The target is an anti-sigma factor antagonist from Amycolatopsis: MTGVPLLGPDPDEPLAGPREDLVVSVRAIEGAQVLTVEGTVDIRTAARLSEAVTEVMARRPARVVIDLTAVDFLASAGLHVLLVAQHAAGEHTLLRVVATGPSLRSLSLTALDEVLAVYPTLSDATGS

The starting antibody Fv, with heavy (H:) and light (L:) chains each numbered sequentially: VH: EVQLQESGTELVKPGASVKISCKASGYTYTYSTIHWVKQRPEQGLEWIGYIQEVDDDIKYNEKFKVKATLTADQSSSTAYMQLNSLTSEDSAVYFCKRVITDGKPRIYWGQGTTLTVSS VL: DIELTQSPSSLSASLGGKVTITCKASQDIDDYIGWYQHKPGKGPRLLIHYASFLQPGIPSRFRGSGSGRDYSFSISNLEGGDIATYYCLQYHDGRTFGGGTKLEIK

The predicted pose of the binder on its target:
Amino acid sequence: MTGVPLLGPDPDEPLAGPREDLVVSVRAIEGAQVLTVEGTVDIRTAARLSEAVTEVMARRPARVVIDLTAVDFLASAGLHVLLVAQHAAGEHTLLRVVATGPSLRSLSLTALDEVLAVYPTLSDATGS
Amino acid sequence: EVQLQESGTELVKPGASVKISCKASGYTYTYSTIHWVKQRPEQGLEWIGYIQEVDDDIKYNEKFKVKATLTADQSSSTAYMQLNSLTSEDSAVYFCKRVITDGKPRIYWGQGTTLTVSS
Amino acid sequence: DIELTQSPSSLSASLGGKVTITCKASQDIDDYIGWYQHKPGKGPRLLIHYASFLQPGIPSRFRGSGSGRDYSFSISNLEGGDIATYYCLQYHDGRTFGGGTKLEIK
Repeated sequence: MTGVPLLGPDPDEPLAGPREDLVVSVRAIEGAQVLTVEGTVDIRTAARLSEAVTEVMARRPARVVIDLTAVDFLASAGLHVLLVAQHAAGEHTLLRVVATGPSLRSLSLTALDEVLAVYPTLSDATGS
Repeated sequence: EVQLQESGTELVKPGASVKISCKASGYTYTYSTIHWVKQRPEQGLEWIGYIQEVDDDIKYNEKFKVKATLTADQSSSTAYMQLNSLTSEDSAVYFCKRVITDGKPRIYWGQGTTLTVSS
Repeated sequence: DIELTQSPSSLSASLGGKVTITCKASQDIDDYIGWYQHKPGKGPRLLIHYASFLQPGIPSRFRGSGSGRDYSFSISNLEGGDIATYYCLQYHDGRTFGGGTKLEIK
């Protein structure tokens, strides 16, 4: 058994739970598959988002909503996941994104608000 | 239907300032981003910057950071660009563009404001 | 600021032909580049985003490619409706248009 873990944070730092930089949860709301994303989306965490999106898209649902309203930071790696998701959705899945504040600013800075279907609220995105 | 109406033709003297407007009608959403673009026949298009209507997040092209000031009045659905210390280099057509994020991407362009700086 | 050098500044081509336009950035822009069609009296129309992704409703005879600093855009099977000025636009940091390419079809 390799019982010696890698050295963790500085002793003066509060302990953080493992892998709490990003939380992705999936549930059905009003006929849509809704992915709620919380925390930081960057090069360290984007793979987790990509896996969740890929799993949902593989079911070929009629509608997918990615809710980014609880995302504090959305870096280029996360934007790339959204672009790939848009193209994976094709003609059979309607992809919608909910973004405000930091996530909306990231979309506007990179012109993805001109490409993705962006909604101001989850309720708007889950409607018809 | 969403329509954007810009200021018309503006004739101004060197050294003055001008405030160009871009008024939207036909929508009530607060989630729009307004971009400004400068067009000169031999220099093509130059992006000036944007302002997000809701929270006044503003990004400027560094070339225009001193020249231009972007503002918006959400209650009248009007965005403004003020150009300061005008010179002949500022003579151009100025377009506003609105990106509305209330579902499918909806992108609207104003008709252009022709600015002539001449003594 | 990121500069885009777009070439050529003008093109003349035949119906049914193919044209290619290039755009070189002053630094790596990580595929954050779009291709726009601009006709007089209309706003610019986005054709291709993120270097190679075709916008919905745009025919596959429009194509984009490239990476890093070097990007290309082509139109195959040219039609009269393709007469326009075409621009690349980077959106990696701020936004910068290329100088434009005027396309004429004879």

All structures and effects below are computational predictions about the interface, not measurements.

The first candidate has two swaps, L:Tyr32 to Met in CDR-L1 and L:Tyr91 to Ser in CDR-L3. L:Tyr32 rests against Ser76 and Thr110 (unprefixed residues are the target's), and L:Tyr91 against Thr110 and Ala111. With these swaps, the binder is predicted to bind the target more tightly, and this design becomes the parent. Both new residues touch Thr110, L:Ser91 hydrogen-bonds to its backbone, and L:Arg95 gains a bond to the Leu109 backbone. Slimmer side chains may let the light chain settle closer, though this pair alone cannot say which swap matters.

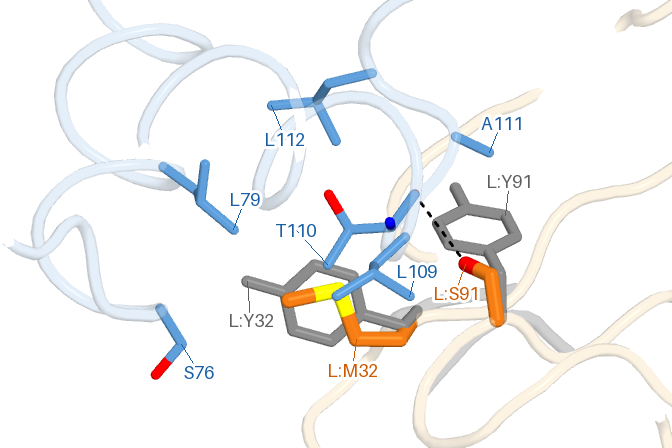
L:Tyr32 to Met and L:Tyr91 to Ser near Ser76, Thr110 and Ala111, with old side chains gray, new ones orange and target residues blue. In every panel, a dashed line is a polar contact in that particular model; the text counts only contacts that most of the models share.

Next is H:Asp102 to Trp in CDR-H3, where the aspartate only grazes the Val118, Tyr119 and Pro120 loop. The binder bearing this swap outperforms the parent in the model and replaces it. H:Trp102 lies against Pro120 and Asp124 and makes a backbone hydrogen bond with Val118. A broad ring probably suits this largely nonpolar patch better than a short, charged side chain.

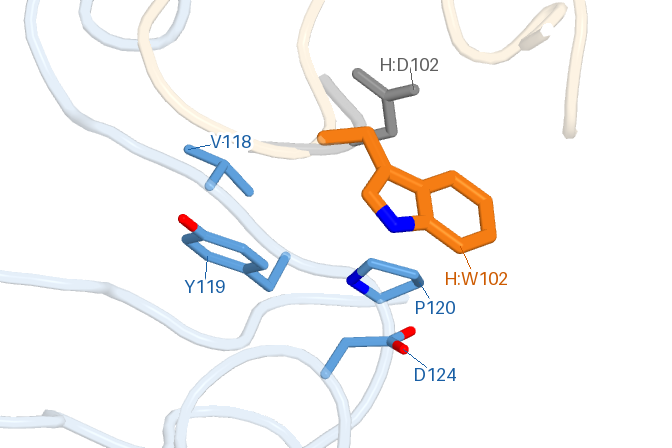
H:Asp102 to Trp beside Val118, Tyr119, Pro120 and Asp124.

Here H:Thr101 to Phe is examined, at a CDR-H3 position in faint contact with Asp113 and Val118. Predicted binding is essentially unaffected, so the parent stays. The ring reaches Leu104, Asp113 and Val118, and H:Val54 picks up Leu104. However, H:Tyr31 loses Leu104 and H:Gly103 loses its backbone bond to Val118, so gains and losses may cancel.

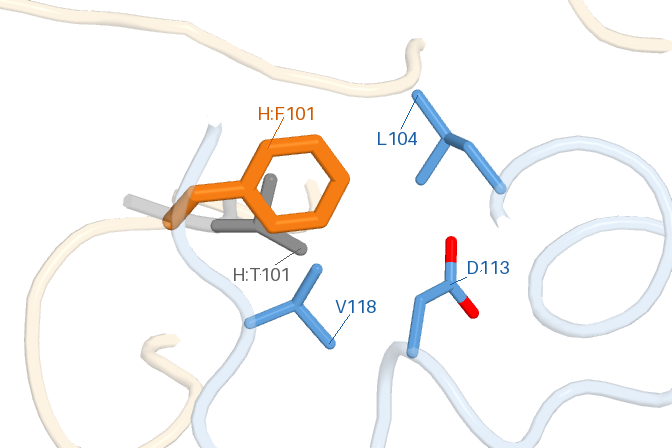
H:Thr101 to Phe with Leu104, Asp113 and Val118.

In CDR-L2, L:Phe53 to Tyr adds a hydroxyl to a ring that sits against Leu83 and His87 on a target helix. Under this swap, modeled binding is about the same, and the parent is kept. The tyrosine holds on to His87 but not Leu83, and its hydroxyl finds no evident partner.

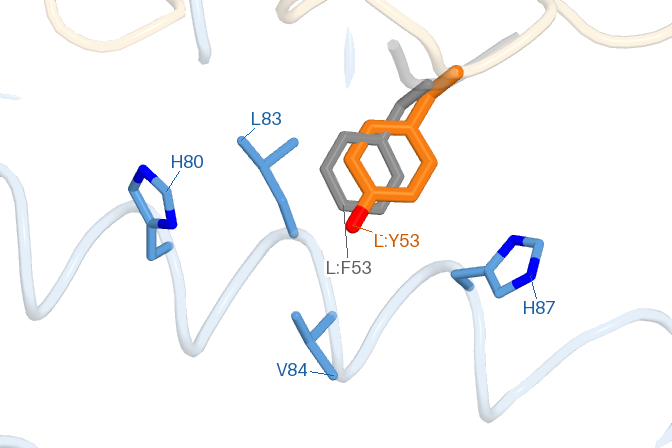
L:Phe53 to Tyr near His80, Leu83, Val84 and His87.

The same L:Phe53 to Tyr now comes with H:Asp57 to Gly in CDR-H2, where the aspartate forms a salt bridge with Arg105. When the pair is modeled, the complex is about as stable as before, and neither swap is kept. L:Tyr53 again touches His87, while the glycine has no lasting contact. Since the tyrosine was neutral alone, this salt bridge seems to be worth little.

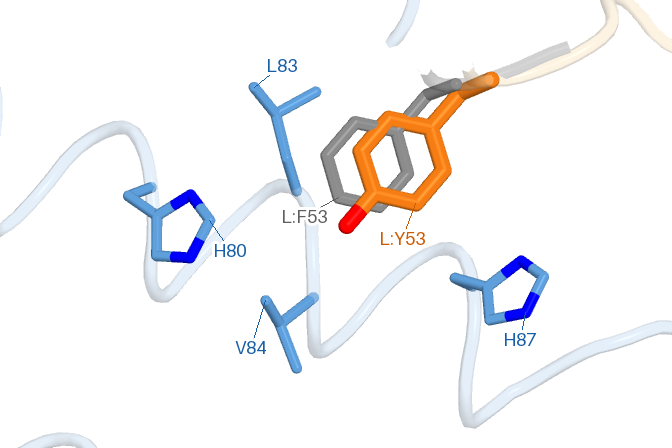
L:Phe53 to Tyr, from the paired candidate, near Leu83 and His87.

Another candidate combines L:Asp30 to Ile in CDR-L1 with L:Gly94 to Asp in CDR-L3. The original aspartate hydrogen-bonds to Ser76, and the glycine just brushes Leu109. With both swaps, the predicted complex seems just as tightly bound, so the parent stands. L:Ile30 only skims Ser76, L:Asp94 makes no stable contact, and H:Asp57 slips off Arg105. The bond to Ser76 looks dispensable, perhaps because water can serve in its place.

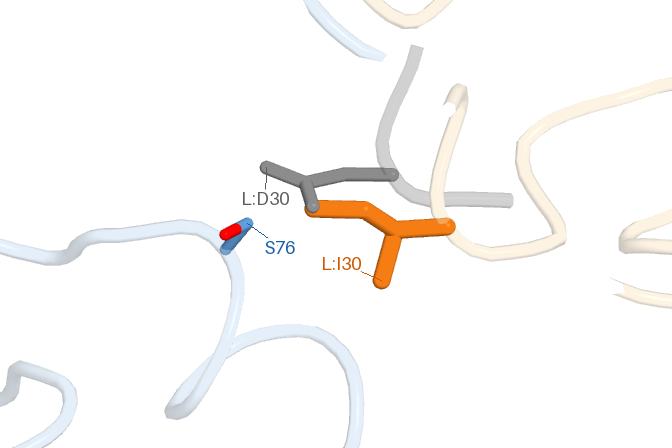
L:Asp30 to Ile next to Ser76.

Now take H:His35 to Tyr in CDR-H1 together with L:Gly94 to Phe. The old residues lightly touch Glu114 and Leu109, respectively. With these swaps, the binder is predicted to bind far less tightly, and both are dropped. H:Tyr35 hydrogen-bonds to Asp113 and the Ser108 backbone, and L:Gln55 to the Glu114 backbone, while L:Phe94 finds no steady partner. Meanwhile, H:Lys59 ends up near the likewise positive Arg105, and the heavy chain loses contacts with Leu104 and Arg105. Bulk from either ring may shift the fit enough to outweigh the new bonds.

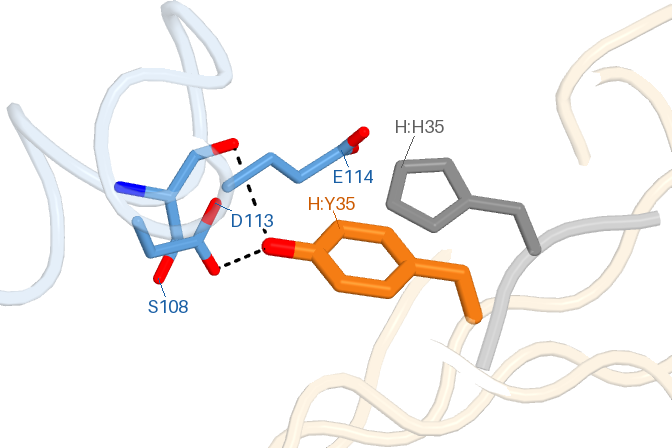
H:His35 to Tyr with Ser108, Asp113 and Glu114.

H:Tyr31 to Phe removes the hydroxyl from a CDR-H1 ring that leans on Leu104. The binder bearing it performs like the parent in the model and is not adopted. The phenylalanine keeps the Leu104 contact, which suggests the hydroxyl adds little against this nonpolar side chain.

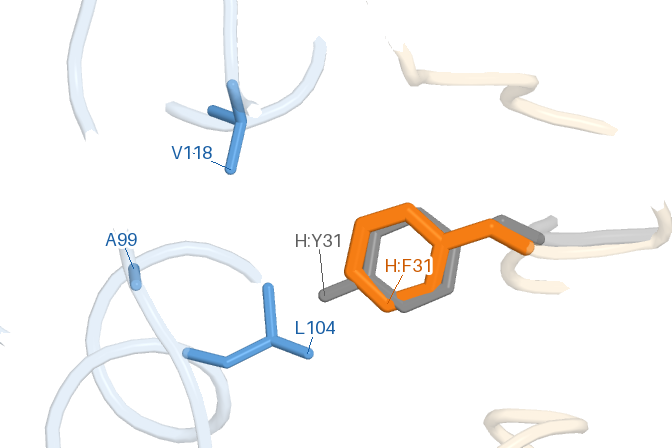
H:Tyr31 to Phe near Ala99, Leu104 and Val118.

Here H:Lys104 to Leu in CDR-H3 is examined with L:Ser91 to Tyr, a return to the starting residue. The lysine hardly reaches Ala117, while the serine touches Thr110 and bonds to its backbone. Computed binding is about unchanged, and the parent remains. H:Leu104 stays just as distant from Ala117, so its hydrophobicity probably goes unused. L:Tyr91 trades the hydrogen bond for contact with Ala111, L:Tyr50 gains Leu112, and H:Tyr31 lets go of Leu104.

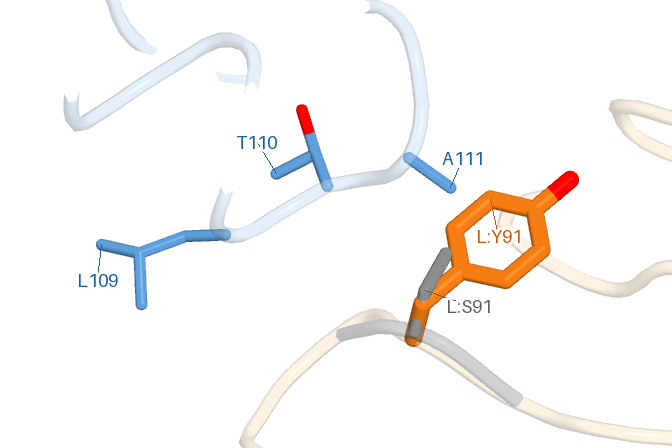
L:Ser91 to Tyr beside Leu109, Thr110 and Ala111.

The next pair is H:Pro105 to Arg in CDR-H3 and L:His49 to Phe in the framework. The proline nestles against Glu114, Val115 and Leu116, and the histidine against Val115. Under these swaps, predicted binding is worse, so neither is carried forward. L:Phe49 keeps Val115 and adds Leu83, but H:Arg105 makes no consistent contact. H:Trp102 also loses Pro120 and H:Gly103 its bond to Val118, although H:Thr101 now bonds to that backbone. The proline may hold the loop in shape, but its effect is not isolated here.

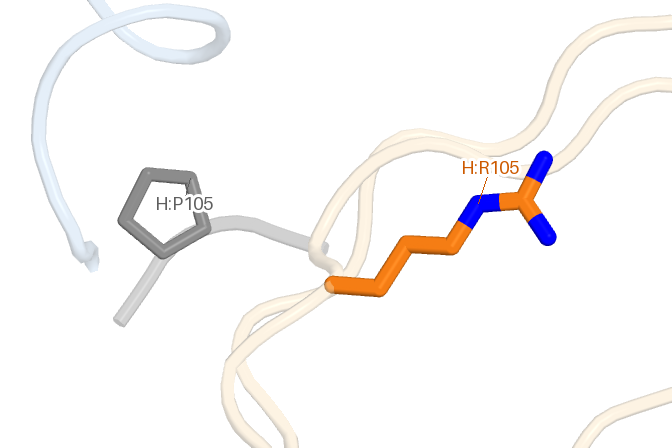
H:Pro105 to Arg, with the old binder laid onto the new pose and no target residue close enough to draw.

In CDR-H2, H:Tyr50 to Trp is paired with H:Asp55 to Tyr. H:Tyr50 covers Ser108 and Leu109, while the aspartate lies at the fringe of Gly101 and Leu104. When these are modeled, the stability of the complex hardly changes, and the parent is retained. H:Trp50 covers the same residues and H:Tyr55 reaches Leu104. But H:Gln52 loses its bond to Ser108, H:Asp57 leaves Arg105 and H:Lys59 leaves Leu109, so the larger rings seem merely to exchange one set of contacts for another.

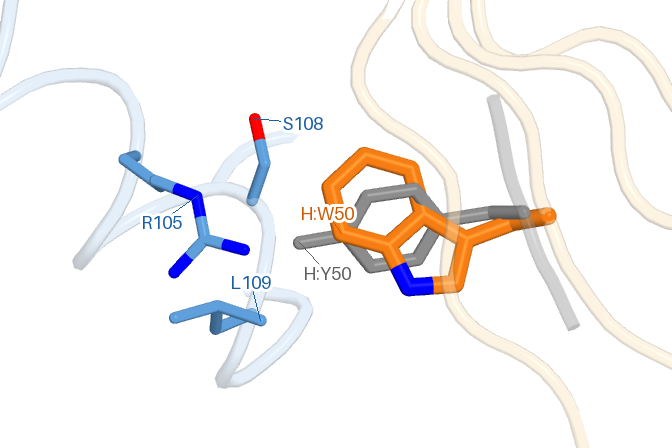
H:Tyr50 to Trp with Arg105, Ser108 and Leu109.

L:Ser91 to Tyr is then tried alone, again replacing the serine that bonds to the Thr110 backbone. With it, the modeled complex seems just as tightly bound, and the serine stays. The tyrosine touches Thr110 and Ala111. L:Tyr50 gives up His80 for Leu112 and a bond to the Thr110 backbone, while the contacts of L:Arg95 with Leu109 and H:Tyr31 with Leu104 are lost. Since either residue serves at L:91, L:Met32 is the likelier source of the first candidate's gain.

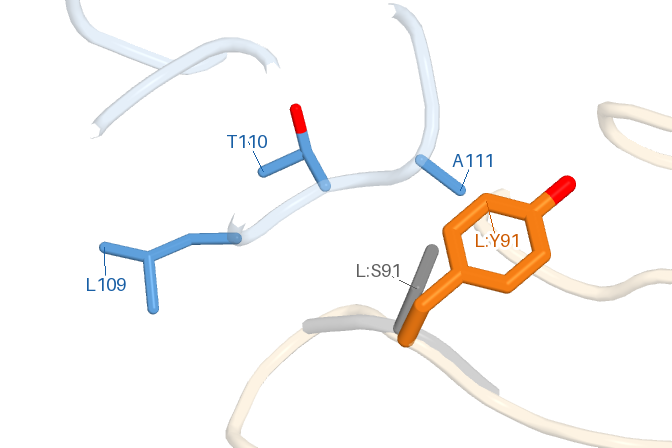
L:Ser91 to Tyr as a single swap, near Leu109, Thr110 and Ala111.

H:Pro105 to Phe and L:His49 to Arg revisit the two residues that meet Val115, the proline also touching Glu114 and Leu116. With this pair, the binder is expected to bind far less tightly, so the parent holds. L:Arg49 contacts Glu114 and Val115 and bonds to the Glu114 backbone, but H:Phe105 has no steady hold on the target. Losing the proline's snug fit is a plausible cause, though a positive charge against nonpolar Val115 could also contribute.

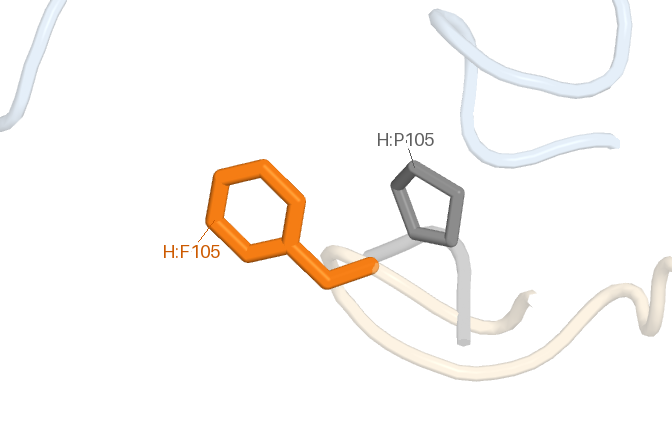
H:Pro105 to Phe, with the old binder overlaid on the new pose and no target residue within drawing range.

Next come H:Asp55 to Glu and H:Lys104 to Glu. The aspartate is only marginally in touch with Gly101 and Leu104, and the lysine with Ala117. The binder bearing both outperforms the parent in the prediction and takes its place. H:Glu55 contacts Gly101, bonds to its backbone and forms a salt bridge with Arg105, which H:Asp57 gives up. H:Glu104 only grazes Leu94, Ala117 and Tyr119. Nearby, H:Val54 and H:Thr101 take over Leu104 from H:Tyr31, and H:Pro105 adds Ala117. The extra methylene at H:55 offers a natural explanation, but the charge reversal at H:104 may help too.

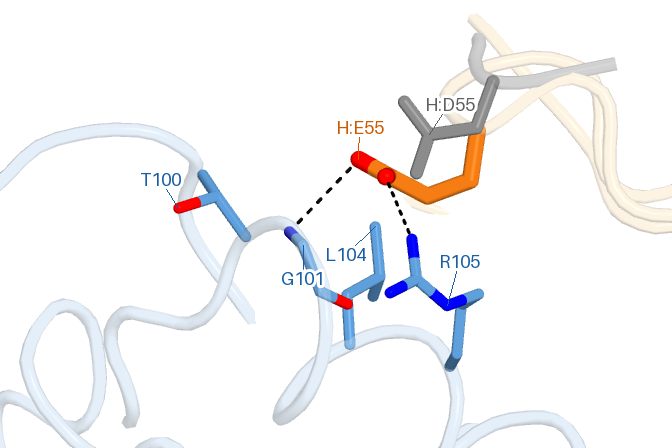
H:Asp55 to Glu with Thr100, Gly101, Leu104 and Arg105.

Here H:Trp102 to Gly and H:Pro105 to Leu are examined together. In the parent, the tryptophan spans Leu104 and Val118 through Pro120, and the proline spans Glu114 through Ala117. Predicted binding is diminished, and the swaps are discarded. H:Gly102 offers only a backbone bond to Val118, and H:Leu105 retains just Glu114 and Val115. H:Val54 and H:Glu55 also lose packing. Gains elsewhere, including a salt bridge from L:Arg95 to Glu114, apparently cannot make up for the lost nonpolar contact.

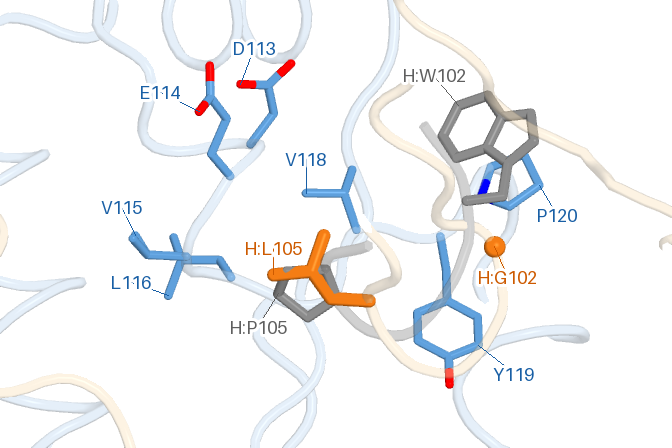
H:Trp102 to Gly and H:Pro105 to Leu along the target from Asp113 to Pro120.

H:Gly103 to Arg replaces a CDR-H3 residue whose backbone hydrogen-bonds to that of Val118. Under this swap, computed binding is worse, and the glycine stays. The arginine makes no lasting contact and the backbone bond disappears. H:Glu55 and H:Thr101 lose packing as well, although H:Tyr31 gains Ala99, Leu104 and Val118. Glycine probably allows a close approach or backbone shape that arginine cannot match.

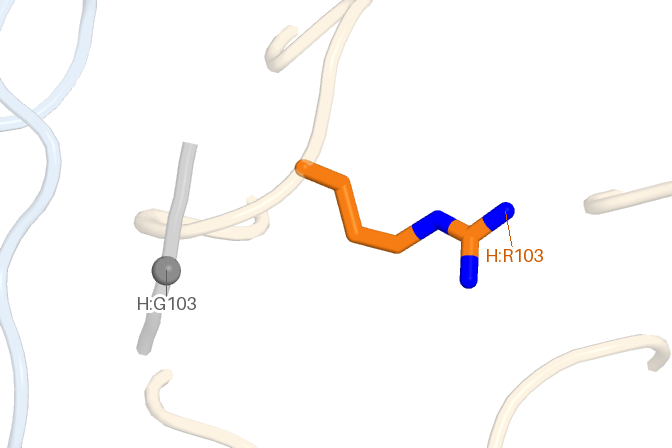
H:Gly103 to Arg, with the old binder laid onto the new pose and no target residue near enough to show.

The best design overall carries L:Met32, L:Ser91, H:Trp102, H:Glu55 and H:Glu104. It is predicted to bind far better than the start, with a confidently modeled interface: VH: EVQLQESGTELVKPGASVKISCKASGYTYTYSTIHWVKQRPEQGLEWIGYIQEVEDDIKYNEKFKVKATLTADQSSSTAYMQLNSLTSEDSAVYFCKRVITWGEPRIYWGQGTTLTVSS VL: DIELTQSPSSLSASLGGKVTITCKASQDIDDMIGWYQHKPGKGPRLLIHYASFLQPGIPSRFRGSGSGRDYSFSISNLEGGDIATYYCLQSHDGRTFGGGTKLEIK

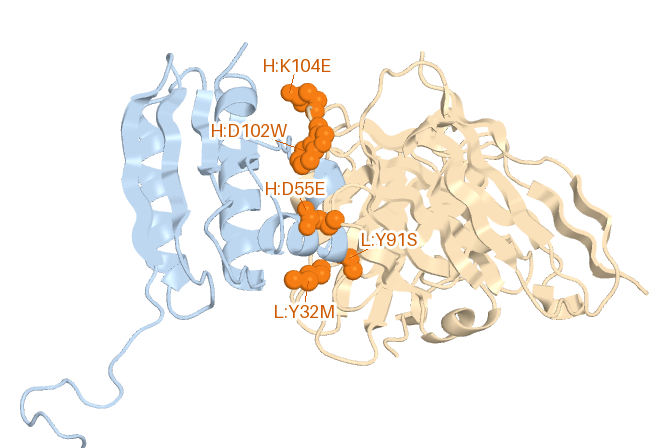
The whole final complex, with the target pale blue, the binder pale orange and side chains that differ from the start as orange spheres.

For this target, the predictions favor a CDR-H3 that lies closely along Glu114 to Pro120. That means a large aromatic at H:102, glycine at H:103 for the backbone bond to Val118, and proline at H:105, where every replacement fared worse, though always alongside another swap. Glu114 is met by H:Lys97 and L:Tyr36 from the start, and neither was varied. Around Gly101 and Arg105, the favored design has the longer acid at H:55, introduced together with H:Glu104. Near Ser108 to Thr110, it uses an aromatic at H:50, flexible methionine at L:32, either Ser or Tyr at L:91, and backbone bonds from L:Arg95.

The models tolerate the swaps tried at H:31, H:57, H:101, L:30 and L:53 without rewarding them. They argue against arginine at H:103, replacing H:Pro105, and adding rings at H:35 and L:94 together. Extra contacts bring no predicted benefit in several candidates where neighboring ones are lost, so judge each swap by the whole interface.